# A minibinder against a Nicotiana reverse transcriptase zinc-binding domain-containing protein

The binder covered a mostly helical surface, where aromatic and aliphatic side chains lay among arginines and other polar groups, with a few loop residues alongside. This surface belonged to a reverse transcriptase zinc-binding domain-containing protein from Nicotiana, and the sequence used may represent one domain of it.

Target sequence: MGSNAIPRHNFILWLTLHQRLTTVDRLVTWGIQVASECVLYNSGKIETMAHLFFECQYSRTIWSTMLKWMGERHPVGFWEEEVVWLKKRTKNGRPRNSILAFLFAAVVYHTWIERNMRRFQGQKTDTKKRIRDVVLQLHIKGQQKAKWKKILEGVNSFPL

Starting binder, 64 residues: EPTPEEVAESFEGMFEDAGFTNPESAERFFEQFLFNLASVTDDEELLEAARRAYRRRLRRLRRR

A model of the two together, with the target as the first chain:
């Protein structure tokens, strides 16, 4: 559980971990008519949970950028692989790994909110803006936690 | 499992992040949110917390 995550990030992560996000493939099984293709990246792929996290290049770019920024050499896999990997990394409670958990919840949230904005408002935000927002949210949280603040002083202020 | 307060806070944060200017788009977003929530819980307190939060945010949207 990401107890340090922003509450709305935790809420969406909780839904995702229970595989209860209402992706289009689930809506179709309930007879709801919606456009089925992913709105985040023009690949022609059907929107499923597995596609959104992290087959889709949009979400994969954001998460891989966060991992690289934190000095992780971990290649981004599919949802189950990422969850297993993160659980192993966070077992020992080290602050750096708690930051990874914060970032994971943020990436999941920002991917989902972007998907909703595109589907319901037709408005798009690129991965650079989402990354910037995630990083800003992490820095705001890190000011409240001395151990995180120390770690964040040791990395670049922003990725790239 | 979230509390009613956590559900309301999460919805309001998501609503704020989305920056809705059109009540019709906001309503469709809320319907999806409620559908997501209903898929994991039967707790009417949680569902009603979401509805209250939405009505509050919708009133603000229409007053602007």
């Amino acid at each position: 559980m990401g107890s340090n995550a922003i509450p709305r990030h935790n809420f969406i992560l909780w839904l995702t971990l229970h595989q209860r996000l209402t992706t289009v493939d689930r809506l179709v099984t309930w007879g709801i008519q919606v456009a089925s293709e992913c709105v985040l990246y023009n690949s022609g792929k059907i929107e499923t949970m597995a596609h959104l996290f992290f087959e889709c290049q949009y979400s994969r770019t954001i998460w891989s950028t966060m991992l690289k920024w934190m000095g992780e050499r971990h290649p981004v896999g599919f949802w189950e692989e990422e969850v297993v990997w993160l659980k192993k990394r966070t077992k020992n409670g080290r602050p750096r790994n708690s930051i990874l958990a914060f970032l994971f919840a943020a990436v999941v949230y920002h991917t989902w909110i972007e998907r909703n904005m595109r589907r319901f408002q037709g408005q798009k935000t690129d991965t650079k803006k989402r990354i910037r927002d995630v990083v800003l949210q992490l820095h705001i949280k890190g000011q409240q936690k001395a151990k995180w603040k120390k770690i964040l002083e040791g990395v670049n202020s922003f990725p790239l | 499992e979230p509390t009613p307060e956590e559900v309301a806070e999460s919805f309001e944060g998501m609503f704020e992040d989305a920056g809705f200017t059109n009540p019709e788009s906001a309503e469709r977003f809320f319907e999806q949110f409620l559908f997501n929530l209903a898929s994991v819980t039967d707790d009417e307190e949680l569902l009603e917390a979401a509805r209250r939060a939405y009505r509050r945010r919708l009133r603000r949207l229409r007053r602007r």

All structures, and the direction of every change in binding, were computed predictions that no measurement confirmed. Each design made one substitution in the baseline, meaning the best binder up to that point.

## The two contacting helices and the N-terminal loop

Gly13Tyr put an aromatic ring on the binder's first helix, where glycine had only grazed target Arg8 and Tyr109. In the predictions, it appeared to compromise binding and was dropped. The tyrosine lay against Arg8, and its bulk may have been awkward so close to that arginine.

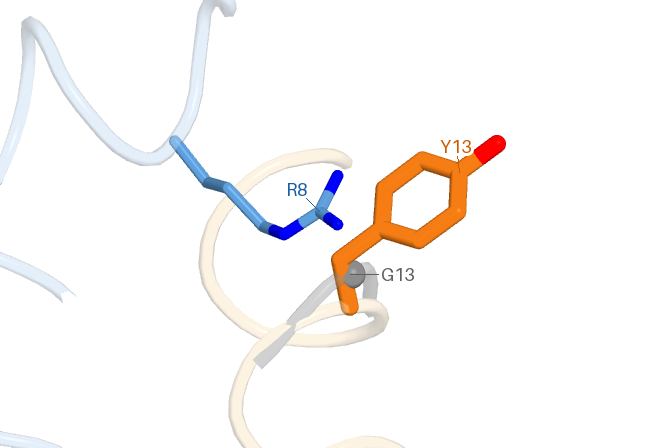
Gly13Tyr beside target Arg8, with the old side chain in gray, the new one in orange and target residues in blue. Throughout, dashed lines are the polar contacts of just the one model drawn; the text goes by what most predictions agree on, which may be fewer bonds.

Phe35Leu replaced a ring on the second helix that had rested on target Thr22, Leu27 and Trp30. Once it was made, the binder was predicted to grip more tightly, and this design became the baseline. Leucine kept only the packing on Trp30, so the contacts did not explain the gain.

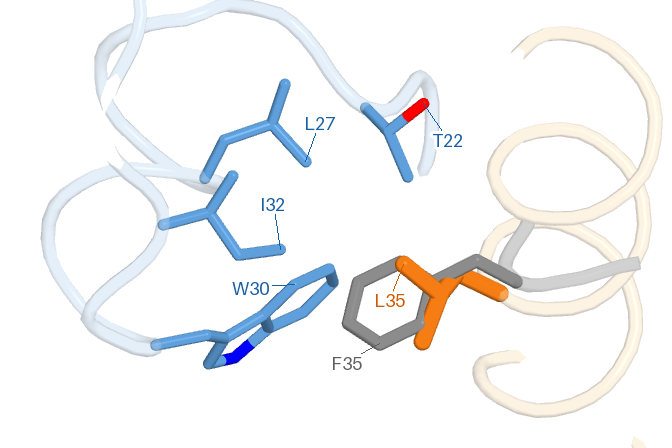
Phe35Leu with target Thr22, Leu27, Trp30 and Ile32.

Pro2Met changed the binder's N-terminal loop, where proline had lain against target Phe11 and Trp14. The modelled interaction lost strength against the baseline, and proline stayed. Methionine reached Phe11 but not Trp14. The rigid proline ring probably met both aromatic side chains more readily than a flexible chain could.

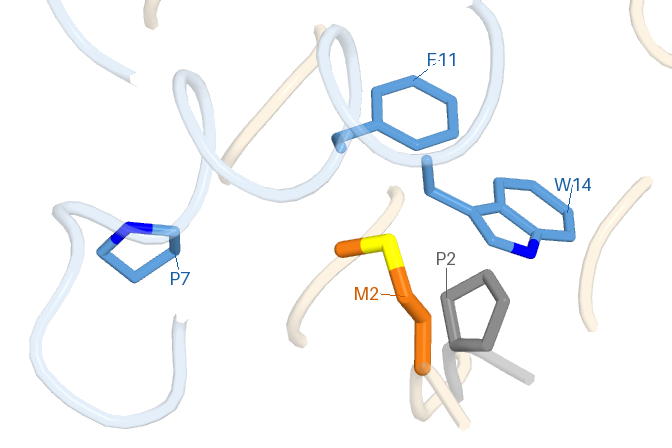
Pro2Met with target Pro7, Phe11 and Trp14.

Ser10Thr added a methyl group to a first-helix residue that touched target Arg8 and Phe11. Interaction with the target was predicted to be essentially unaffected, so the baseline stood. Threonine had the same two partners, while binder Pro2 lost contact with target Phe11. One methyl apparently added little useful surface.

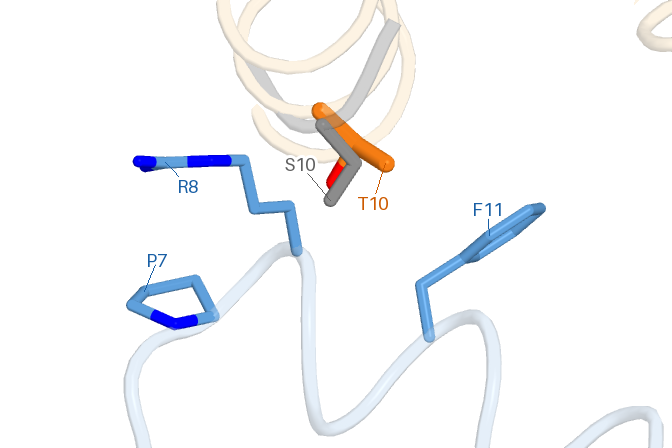
Ser10Thr with target Pro7, Arg8 and Phe11.

## Around target Phe120, Arg8 and Arg20

Phe29Ile exchanged a second-helix ring, which had packed against target Asn116 and Phe120, for a branched aliphatic side chain. It appeared to compromise predicted binding severely and was set aside. Isoleucine still touched both residues, so the partners alone did not account for the loss. A broad, flat ring may have fitted them more closely, or supported the binder's own fold better.

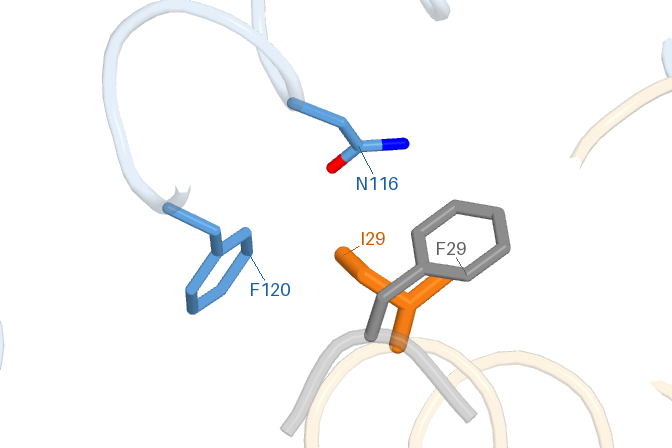
Phe29Ile with target Asn116 and Phe120.

Asp17Ile removed a first-helix carboxylate that had formed a salt bridge with target Arg8 and a hydrogen bond to target Tyr109, against which the residue also packed. With this substitution, the binder was expected to hold the target far more loosely than the baseline did, and aspartate was retained. No reliable bound arrangement emerged, so the new contacts were unknown. The likely cause was that a hydrocarbon side chain could replace neither polar interaction.

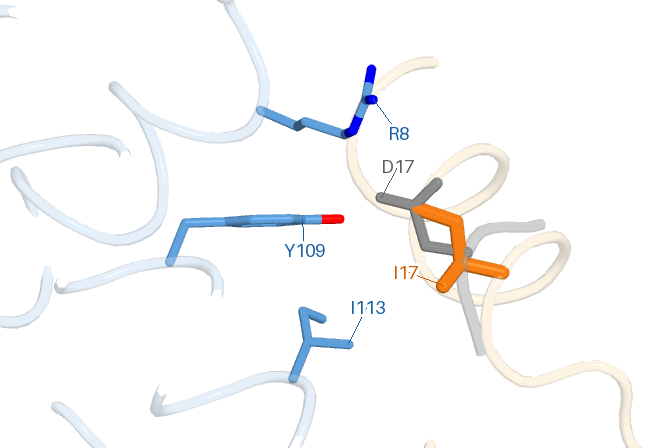
Asp17Ile with target Arg8, Tyr109 and Ile113.

Ser39Tyr enlarged a second-helix residue that had made only glancing contact with target Arg20 and Arg26. The computed interaction was weaker than the baseline's, and the substitution was discarded. Tyrosine packed against target Arg20 and Trp30. Fitting a large ring there may have cost more than the added contact returned.

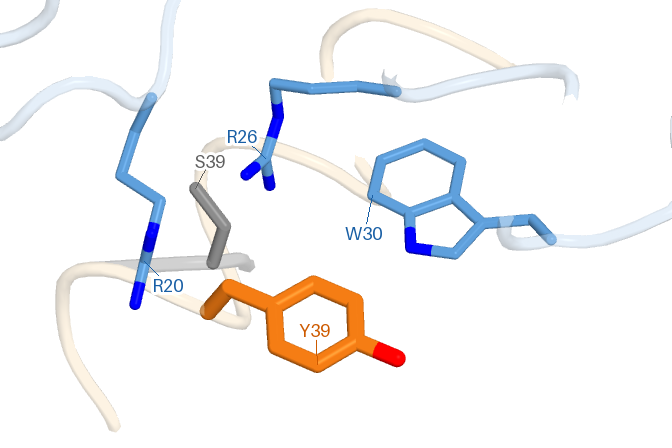
Ser39Tyr with target Arg20, Arg26 and Trp30.

Gly13Trp placed the largest side chain at the binder glycine that skimmed target Arg8 and Tyr109. Under this variant, binding was predicted to be disfavoured, and glycine remained. Tryptophan leaned on Arg8, while the backbone of binder Gly19 gained a hydrogen bond to target Gln121 and binder Phe20 met target Phe120. As with tyrosine, the result suggested that a bulky ring was poorly accommodated beside Arg8, the salt-bridge partner of binder Asp17.

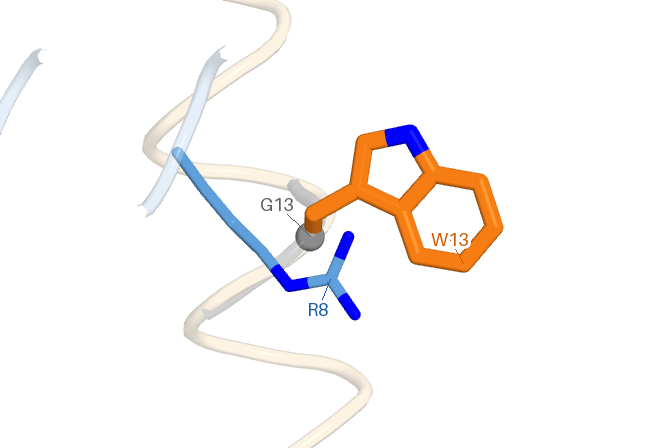
Gly13Trp beside target Arg8.

## The first helix and the turn into the second

Ser10Ile put a hydrophobic side chain where the binder's serine had touched target Arg8 and Phe11. In the calculations, it appeared to boost binding, and it joined Phe35Leu in the baseline. Isoleucine kept both partners and also reached target Pro7. Elsewhere, the backbone of binder Thr21 gained a hydrogen bond to target Gln121, and binder Pro2 came away from target Phe11. Since the similarly branched threonine had been neutral, the larger nonpolar surface probably mattered more than branching did.

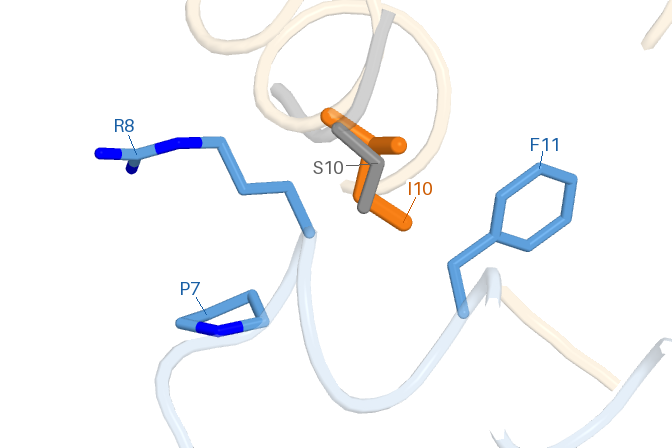
Ser10Ile with target Pro7, Arg8 and Phe11.

Ala18Ile enlarged a residue at the end of the first helix whose backbone had hydrogen-bonded to target Gln121. Once it was made, the binder was predicted to grip about as tightly as the baseline, which was kept. Isoleucine packed on target Ile113 and Asn116. Among other shifts, binder Gly19 bonded to Gln121 in place of binder Thr21, and binder Ile10 lost target Pro7. The gains and losses may have cancelled.

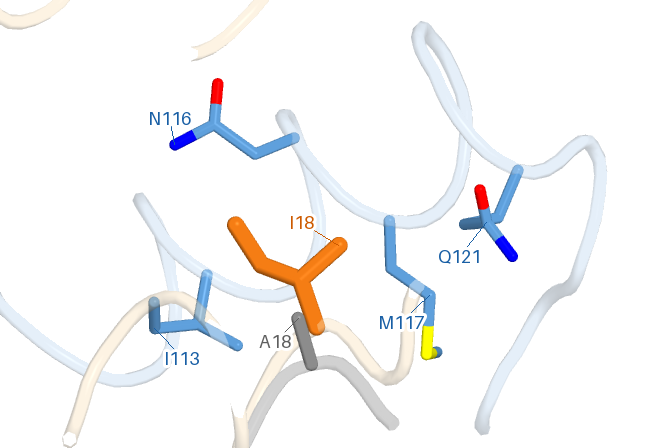
Ala18Ile with target Ile113, Asn116, Met117 and Gln121.

Asp17Leu placed a nonpolar side chain of similar shape at the binder aspartate that paired with target Arg8 and hydrogen-bonded to target Tyr109. The modelled interaction lost a great deal of strength, and the design was not kept. Leucine still touched Arg8, but the salt bridge and the Tyr109 contacts were gone. Together with Asp17Ile, this suggested that the site depended on the carboxylate's charge and hydrogen bonding, for which shape was no substitute.

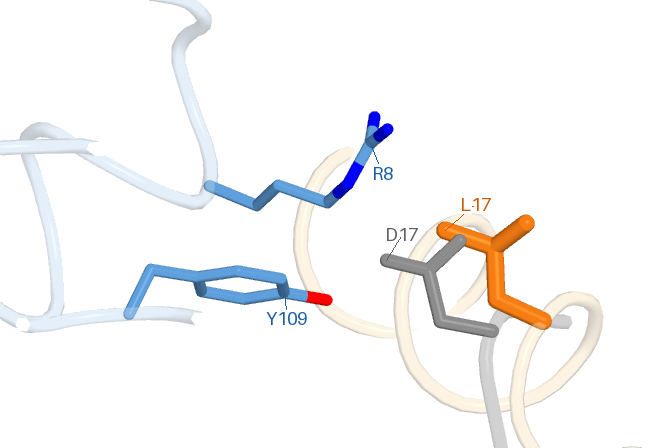
Asp17Leu with target Arg8 and Tyr109.

Arg28Lys kept the positive charge of a second-helix residue that lay against target Phe120. Binding was computed to be about unchanged, and arginine stayed. Lysine also rested on Phe120, with small contact changes nearby. Either long, basic side chain seemed able to cover this ring, so the guanidinium group was probably dispensable.

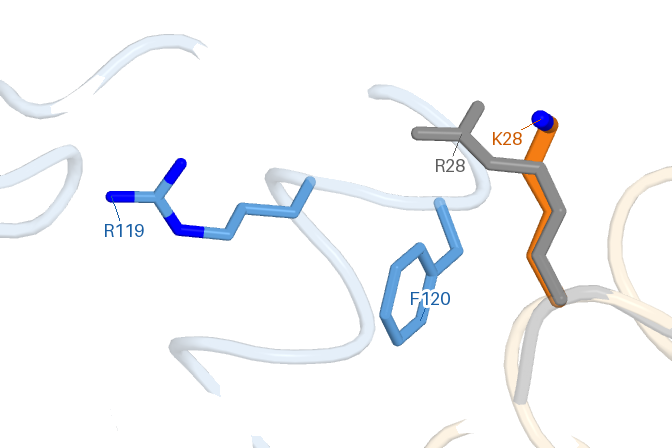
Arg28Lys with target Arg119 and Phe120.

Pro23Ile altered the start of the second helix, where proline had no lasting contact with the target. The substitution appeared neutral in the predictions and was not carried forward. Isoleucine did not settle against the target either, which plausibly explained the result, although target Gln121 gained contact with binder Ser25 and lost its bond to binder Ala18.

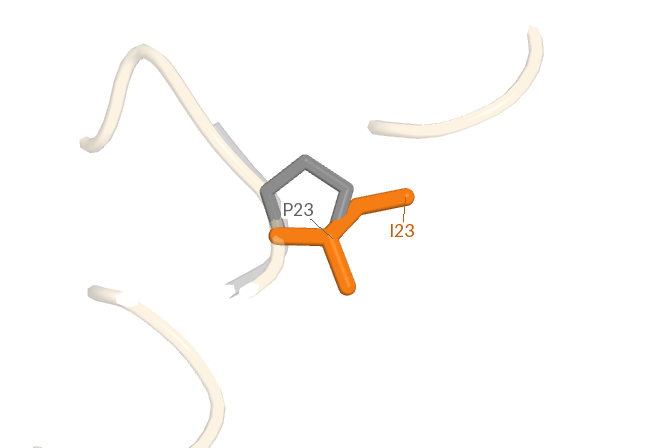
Pro23Ile, with no target residue close enough to be drawn.

## The middle of each helix

Leu35Phe restored the original ring, now in a binder carrying Ile10, where leucine only brushed target Thr22, Leu27, Trp30 and Ile32. With the ring back, the binder was expected to hold about as tightly as the baseline, so leucine remained. Phenylalanine packed against all of those residues without a predicted benefit. Because the reversal did not undo the earlier gain, leucine's advantage looked uncertain or dependent on the rest of the sequence.

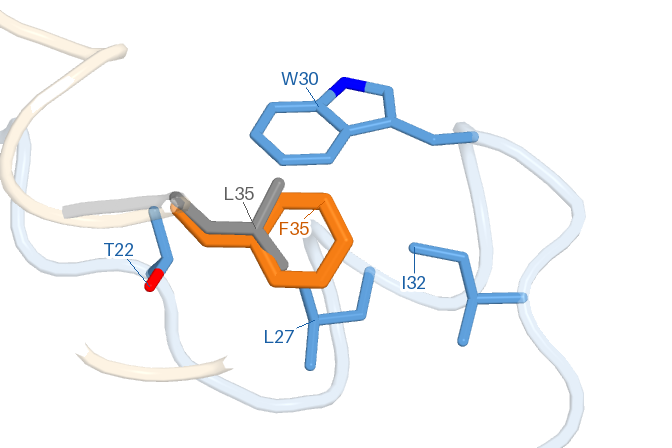
Leu35Phe with target Thr22, Leu27, Trp30 and Ile32.

Phe33Met replaced a second-helix ring that had packed against target Phe11. The predicted interaction lost strength against the baseline, and phenylalanine was retained. Methionine contacted target Trp112 instead, while the binder's own Phe11 and Met14 came against target Phe11, and Met14 left target Ile113. This repacking apparently did not make up for the original pairing of aromatic rings.

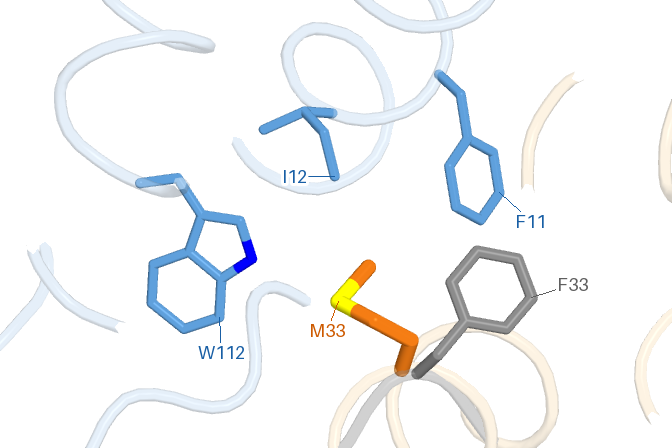
Phe33Met with target Phe11, Ile12 and Trp112.

Gly13Ala added just a methyl group where the binder's glycine had lightly touched target Arg8 and Tyr109. Under this variant, the modelled interaction was largely unaffected, and the baseline stood. Alanine packed on Arg8, and binder Met14 lost contact with target Ile113. Set beside tyrosine and tryptophan, it suggested that the position had room for a small side chain but gained nothing from one.

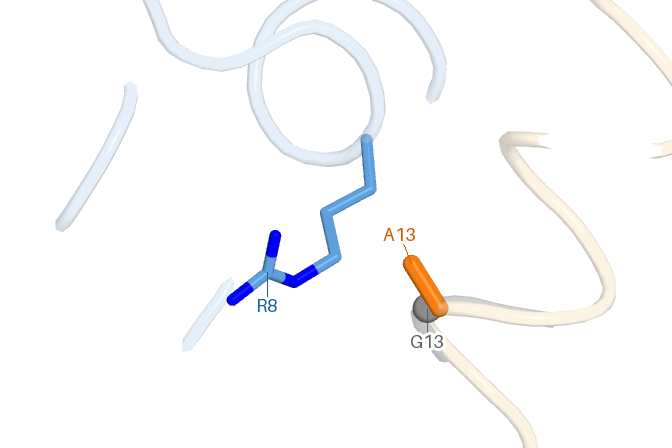
Gly13Ala beside target Arg8.

Met14Phe put a rigid ring in place of a first-helix methionine nestled among target Arg8, Ile12, Tyr109 and Ile113. In the calculations, it appeared to compromise binding greatly and was rejected. Phenylalanine had the same partners, but binder Ala18 lost its backbone bond to target Gln121 and, along with binder Phe20, came against target Met117. The ring may have displaced the end of the helix, whereas flexible methionine could conform to the site.

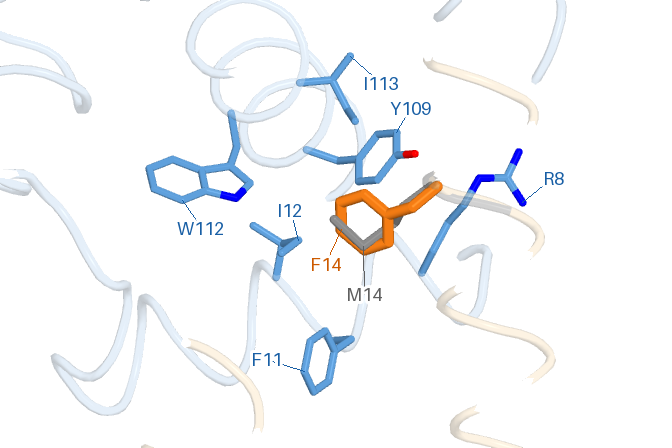
Met14Phe with target Arg8, Phe11, Ile12, Tyr109, Trp112 and Ile113.

Asn36Tyr replaced a second-helix amide that had packed on target Leu15 and Thr22 and hydrogen-bonded to both the backbone and side chain of Thr22. Once it was made, the binder was predicted to grip far more loosely, and asparagine stayed. Tyrosine touched Leu15 and bonded to its backbone, but the bonds to Thr22 disappeared, including those from binder Gln32. The large ring probably broke up a polar network that needed a compact amide.

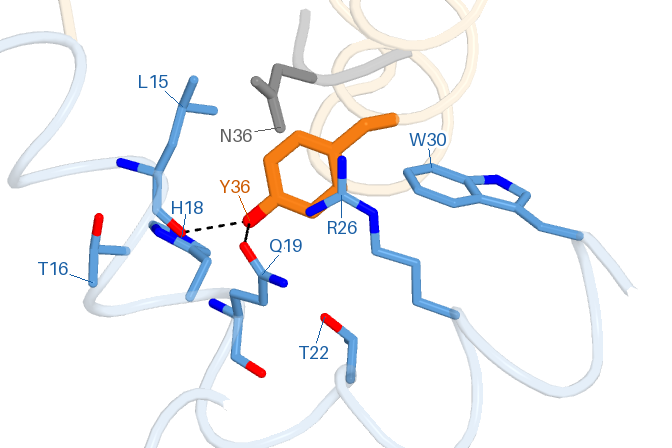
Asn36Tyr with surrounding target residues, including Leu15, Thr22, Arg26 and Trp30.

## The whole interface

The best design carried Ser10Ile and Phe35Leu. It was predicted to bind far better than the starting binder, and its interface was modelled with confidence.

Final binder: EPTPEEVAEIFEGMFEDAGFTNPESAERFFEQFLLNLASVTDDEELLEAARRAYRRRLRRLRRR

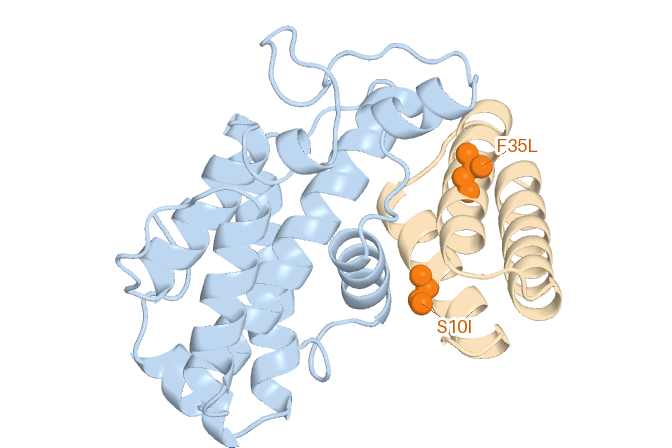
The final complex, with the target in pale blue, the binder in pale orange and the side chains that differ from the start as orange spheres.

The predictions favoured a binder with two polar anchors. One was a carboxylate at position 17, facing target Arg8 and Tyr109. The other was asparagine at position 36, which shared target Thr22 with binder Gln32. Around these, they favoured particular nonpolar shapes: flexible methionine at 14 against target Ile12, Tyr109 and Ile113, phenylalanine at 29 against target Asn116 and Phe120, phenylalanine at 33 against target Phe11, and proline at 2 against target Trp14. Isoleucine at 10 improved on serine over target Pro7, Arg8 and Phe11, while the preference for leucine at 35 was less secure. Binder positions 18, 23 and 28 each tolerated the one alternative tried.

The predictions argued against trading either anchor for a hydrophobic or aromatic side chain, placing large rings at binder positions 13, 14 or 39, and removing the rings at 29 or 33. Touching more of the target was not enough to improve predicted binding, which favoured side chains that matched the local shape and left the polar contacts intact.